Scientist: A glutamate on a strand of the copper chaperone CopZ sits amid side chains from all three binding loops of our nanobody.

The target, CopZ, is: MRAEPTVKASAKEHEYERDPLMTASTHTPTHTVLRAEGFSCPSCVAKIEKQVGRLKGVESVKVRFASARIEVDHDAERVSVDDLVAAVAKAGYKATPTAF

The starting binder is: QLQLVESGGGLVQPGGSLRLSCEASGFTASDYSNGWYRQAPGKQRELVAFINKYGGEDYADSVKGRFTISRDNAKNTVYLQMNSLRPEDTAIYYCATRDYSYSSGRRVTTYWGKGTPVTVSS

Folding the sequences together gives this model.
Amino acid sequence: MRAEPTVKASAKEHEYERDPLMTASTHTPTHTVLRAEGFSCPSCVAKIEKQVGRLKGVESVKVRFASARIEVDHDAERVSVDDLVAAVAKAGYKATPTAF
Amino acid sequence: QLQLVESGGGLVQPGGSLRLSCEASGFTASDYSNGWYRQAPGKQRELVAFINKYGGEDYADSVKGRFTISRDNAKNTVYLQMNSLRPEDTAIYYCATRDYSYSSGRRVTTYWGKGTPVTVSS
């Protein structure tokens, strides 16, 4: 009898932002956080998200207005942090990489 | 409750075309990133293409210019048009939807379909 390859036995759903059957890496975007300066109105959120979200290689972007953070999940080989900063600048805002 | 159902796979000769469909139910596909992945026997599953909620698209280098991802929001369906197919495109193709949450740190939840096999052979 060959070993059962199922993931149903020991996996807990809330621990699995990653599916165990998918433990071999298939695609893991780079997560980048930028700190923006000069947020002054809610309309900047949509403008930045549209500018960044249309770059090739960006899978997800979220502007957190209250903390002036821009969180991006992207393929760093297709769109670099410098490209993200430039896209935010095109939307009218200065942004720099940060840990938080 | 959430489902992704792929269809349109099959056997095709080199140079041929197929269109894969992925019908989503239980959620609105255009609110998320939607993608196609493939896995050949003995290989790791790899990204083929994605389309994000802003309409941004990208493709693996190996399929660029031959494959096109699209989404029909009225049908809640994601498509992969595969042209100029080659034997190395033979794989099981999976539809996936990725839900990013940033509220308490970054979280990514991926919902997978069951896969549809594609064979490119003479």

Colleague: That is target Glu59, met by binder Ser33, Phe50, Asn52, Arg98 and Tyr100, numbered sequentially rather than by an antibody scheme. All structures and binding outcomes here are computed, not measured. Each mutant builds on the best design so far, the template.

Scientist: Do Ser101 to Asp and Thr109 to Asp reduce the binder's hold?

Colleague: No, the predicted hold becomes firmer, making this the template. Neither CDR3 position had a steady contact. Now Asp109 forms a salt bridge with target Lys8, a plausible cause, though Asp101, still without a partner, may contribute and the pose shifts.

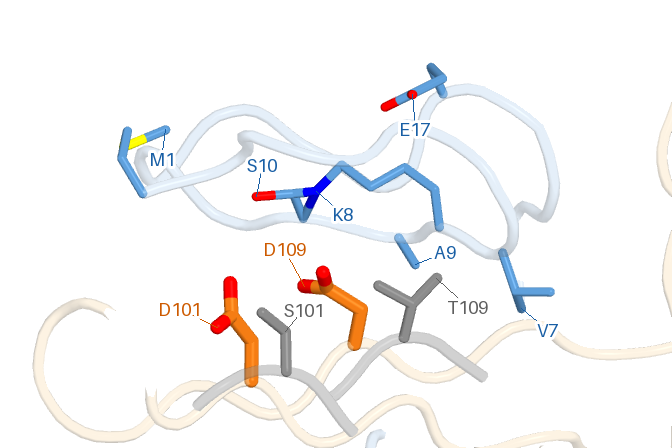
Thr109 to Asp and Ser101 to Asp appear with target Lys8 and Glu17, with old side chains gray, new ones orange and target residues blue. Throughout, dashed lines are the polar contacts of just the one model drawn; only those that persist from model to model count as bonds in the text.

Scientist: Would skipping Ser33 to Lys with Arg106 to Asn mean missing a better binder?

Colleague: No, predicted binding declines sharply, with no reliable pose. Binder Ser33 hydrogen-bonds to target Glu59, and binder Arg106 pairs with target Asp73. Lysine may crowd the first site, while asparagine removes the charge at the second.

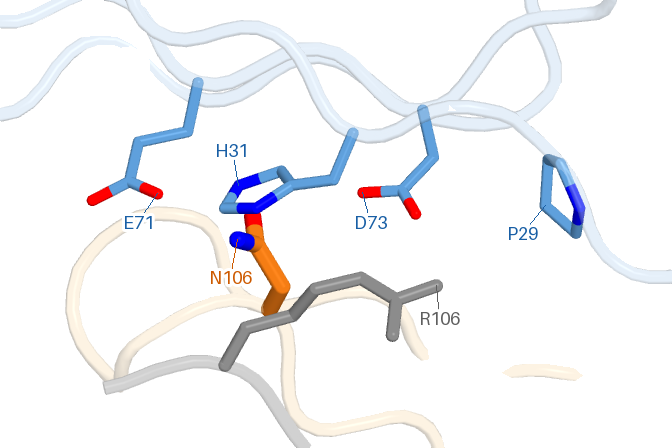
Arg106 to Asn is overlaid on the template's pose near target His31 and Asp73.

Scientist: What happens to affinity with Phe27 to Leu and Asn52 to Gly?

Colleague: Predicted affinity falls steeply. Binder Phe27 has no steady contact, but Asn52 in CDR2 hydrogen-bonds to the target backbone at Gly53 and Val58. Glycine has no amide side chain to offer, which may explain the loss.

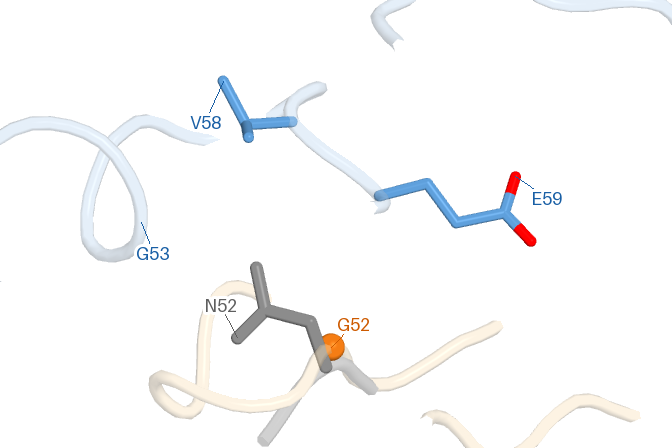
Asn52 to Gly is overlaid on the template's pose beside target Gly53 and Val58.

Scientist: Do Tyr102 to Leu and Tyr111 to Arg loosen the hold?

Colleague: Yes, the modelled hold is greatly reduced. In CDR3, Tyr102 hydrogen-bonds to target Ser60 and Asp73 and rests against Lys62 and Glu71; leucine lacks its ring and hydroxyl. Binder Tyr111 lies against target Lys8, which might repel arginine.

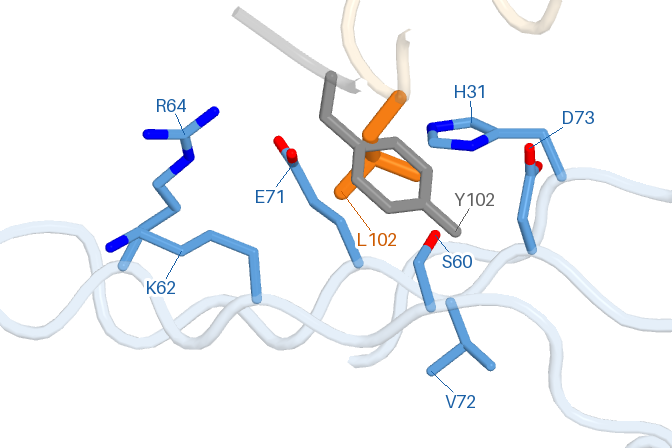
Tyr102 to Leu appears among target Ser60, Lys62, Glu71 and Asp73.

Scientist: If I pass over Tyr54 to Gly with Tyr59 to Arg, do I miss a better binder?

Colleague: No, computed binding is far weaker. Binder Tyr54 covers the target helix at Glu49, Lys50 and Gly53, hydrogen-bonding to Glu49, and glycine probably leaves that patch bare. Binder Tyr59 bonds through its backbone to target Arg78, where another arginine may be unwelcome.

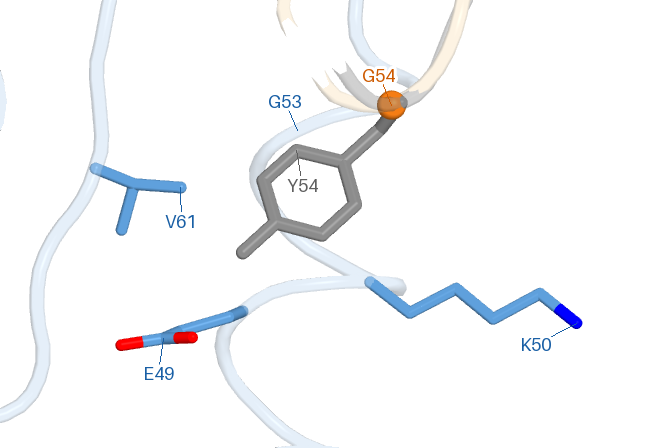
Tyr54 to Gly is overlaid on the template's pose by target Glu49 and Lys50.

Scientist: How does affinity respond to Arg106 to Gly and Arg107 to Ser?

Colleague: It is predicted to fall sharply. Binder Arg107 only grazes target Ser10, so the likelier cause is losing binder Arg106, which leans on target His31 and complements the charge of Asp73.

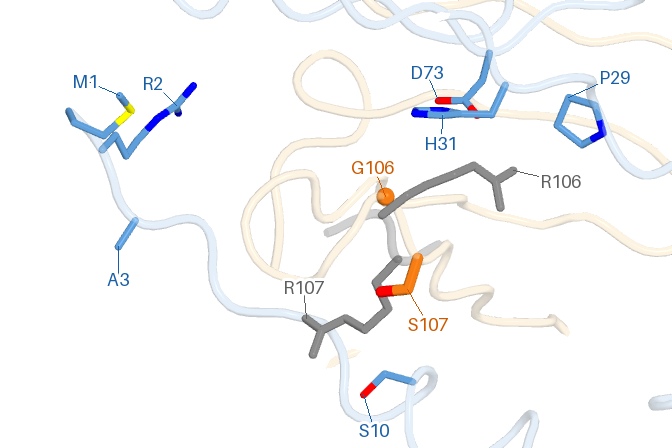
Arg106 to Gly and Arg107 to Ser appear with target Ser10, His31 and Asp73.

Scientist: Do Gly56 to Arg and Asp58 to Ser weaken the grip?

Colleague: Yes, the predicted grip is far weaker. Binder Gly56 skims target Gly53 and Arg54, where a bulky cation may fit poorly. Serine also cannot keep the salt bridge from binder Asp58 to target Arg78.

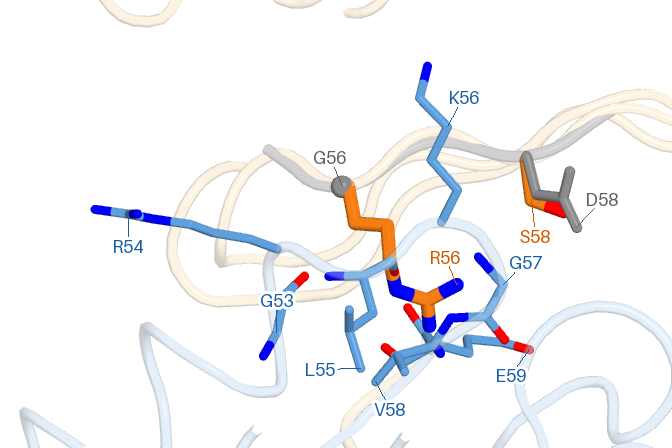
Gly56 to Arg and Asp58 to Ser are overlaid on the template's pose near target Arg54 and Gly57.

Scientist: Would dropping Asp101 to Tyr with Arg106 to Leu cost me a better binder?

Colleague: No, expected binding declines heavily. Binder Asp101 has no steady partner, while leucine cannot replace arginine's salt bridge to target Asp73. Charge again seems important at 106, though no mutant isolates it.

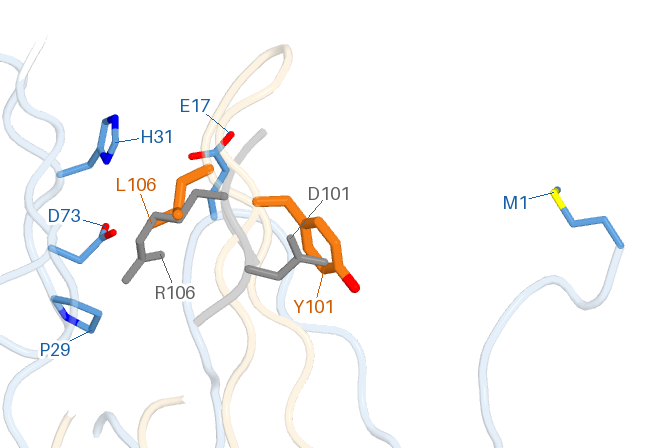
Asp101 to Tyr and Arg106 to Leu appear with target His31 and Asp73.

Scientist: What do Phe50 to Val and Arg98 to His do to affinity?

Colleague: Modelled affinity plunges. Binder Phe50 spans target Gly57 through Glu59, and binder Arg98 pairs with that glutamate. Valine probably covers less, and histidine is shorter than arginine and mostly neutral.

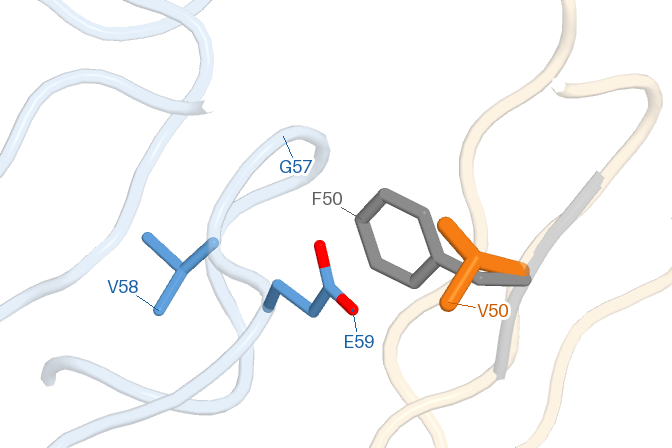
Phe50 to Val is overlaid on the template's pose against target Gly57, Val58 and Glu59.

Scientist: Do Phe50 to Tyr and Asp58 to Asn reduce the hold?

Colleague: No, the predicted hold strengthens, and this becomes the template. Binder Tyr50 keeps the ring, reaches target His27 and hydrogen-bonds to the target's Gly57 backbone. Binder Asn58 trades a salt bridge for hydrogen bonds to target Arg78 and Asp75, probably relieving repulsion from the latter. Either mutation could be responsible. The pose also shifts, bringing binder Trp112 against target Met22.

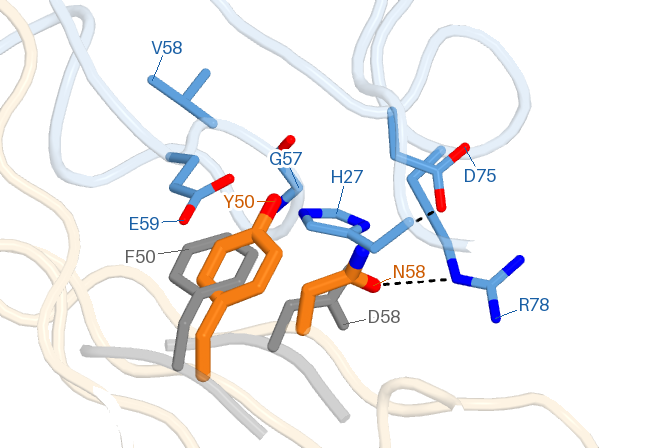
Phe50 to Tyr and Asp58 to Asn appear with target His27, Gly57, Asp75 and Arg78.

Scientist: Would omitting Glu57 to Asp with Arg107 to Trp overlook a better binder?

Colleague: No, predicted binding declines. Binder Asp57 keeps a backbone bond to target Gly57 and adds others, including a salt bridge to target Arg78, but in a different pose. Binder position 107 has no steady contact either way. These contacts don't explain the decline.

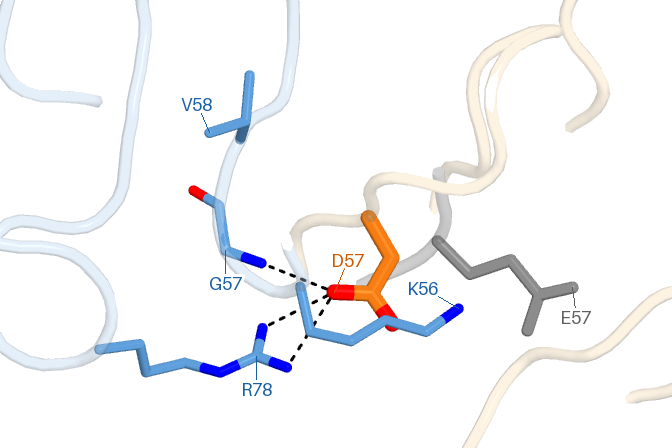
Glu57 to Asp appears beside target Gly57, Val58 and Arg78.

Scientist: Where does affinity go with Asn58 to Trp and Thr110 to Trp?

Colleague: Far down, in the predictions. Tryptophan is probably too bulky to reproduce binder Asn58's bonds to target Asp75 and Arg78. Binder Thr110 merely brushes target Glu17, though bulk there could also interfere.

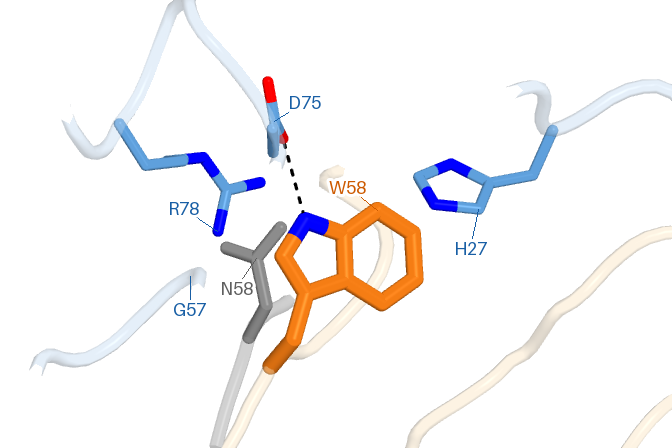
Asn58 to Trp appears near target Asp75 and Arg78.

Scientist: Is the hold reduced by Gly56 to Asn and Asn58 to Ser?

Colleague: Yes, the computed hold is much reduced. Binder Gly56 skirts the end of the target helix, perhaps leaving little room for a side chain. Serine may be too short to bridge target Asp75 and Arg78.

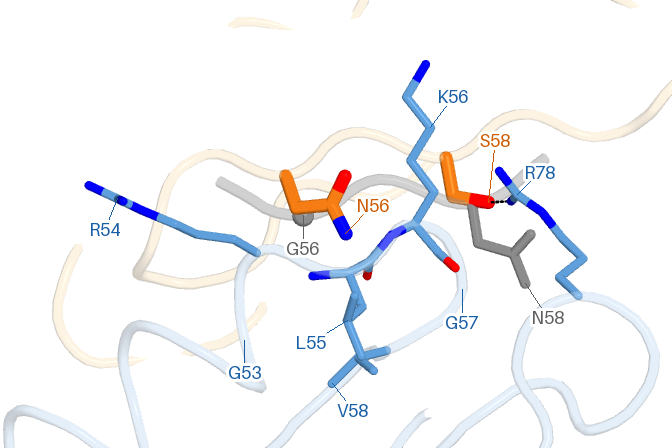
Gly56 to Asn and Asn58 to Ser are overlaid on the template's pose near target Arg54 and Arg78.

Scientist: Suppose I leave out Tyr50 to Phe with Asp99 to Lys. Am I missing a better binder?

Colleague: No, modelled binding weakens, despite new contacts elsewhere in a shifted pose. Phenylalanine keeps the packing but loses the hydrogen bond to target Gly57. That suggests the hydroxyl helps, although binder position 99 also reverses charge and loses its faint contact with target Lys8.

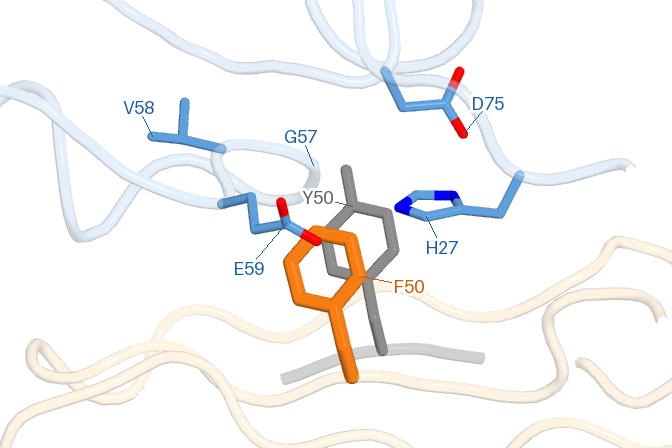
Tyr50 to Phe appears with target His27, Gly57 and Glu59.

Scientist: What happens to affinity with Tyr102 to Phe and Tyr111 to Leu?

Colleague: Predicted affinity falls sharply. Phenylalanine lacks the hydroxyl for bonding to target Ser60 and Asp73, so a ring alone may not suffice. Binder Tyr111 only grazes target Tyr16, but its replacement could matter too.

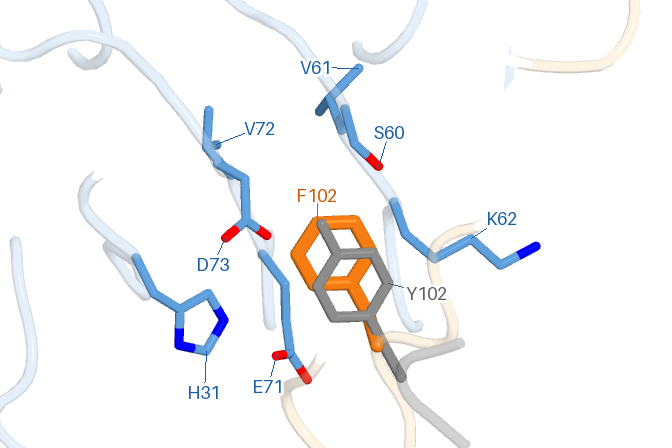
Tyr102 to Phe is overlaid on the template's pose beside target Ser60 and Asp73.

Scientist: Do Gly56 to Ile and Asn58 to Pro loosen the grip?

Colleague: Yes, the expected grip is far looser. Isoleucine may crowd the target around Gly53, while proline cannot donate hydrogen bonds to target Asp75 and may distort CDR2.

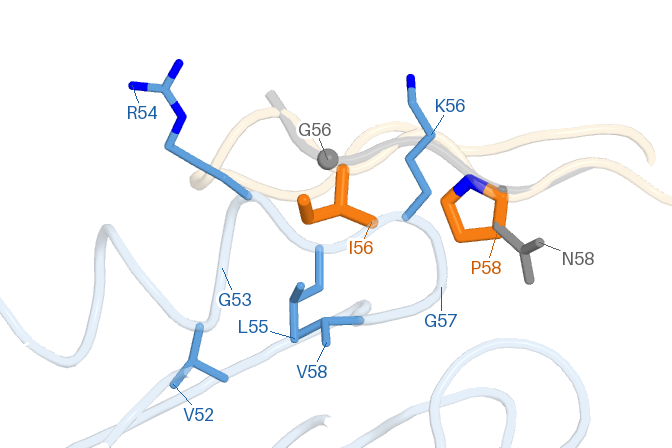
Gly56 to Ile and Asn58 to Pro are overlaid on the template's pose near target Gly53 and Gly57.

Scientist: Which design is best overall?

Colleague: The one carrying Phe50 to Tyr, Asp58 to Asn, Ser101 to Asp and Thr109 to Asp. Its predicted binding is far better than the starting binder's, with moderate confidence in the interface.

Its sequence is: QLQLVESGGGLVQPGGSLRLSCEASGFTASDYSNGWYRQAPGKQRELVAYINKYGGENYADSVKGRFTISRDNAKNTVYLQMNSLRPEDTAIYYCATRDYDYSSGRRVDTYWGKGTPVTVSS

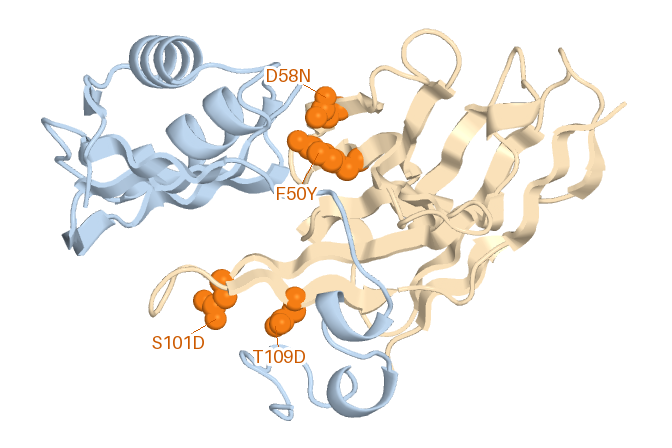
The final complex shows the target pale blue, the binder pale orange and the changed side chains as orange spheres.

Scientist: So what does this target want from a binder?

Colleague: The predictions favor tyrosines that both pack and hydrogen-bond, at binder positions 50, 54, 100 and 102. They favor asparagine at 52 for the target backbone and at 58 for the oppositely charged target Asp75 and Arg78. Small, polar Ser33 and positive Arg98 on the binder suit target Glu59, binder Arg106 suits target Asp73, and binder Asp109 suits target Lys8.

They argue against stripping those rings, hydroxyls or positive charges, enlarging binder Ser33 or Gly56, and putting serine, tryptophan or proline at 58. Since the mutations come in pairs, each single-position preference remains an inference.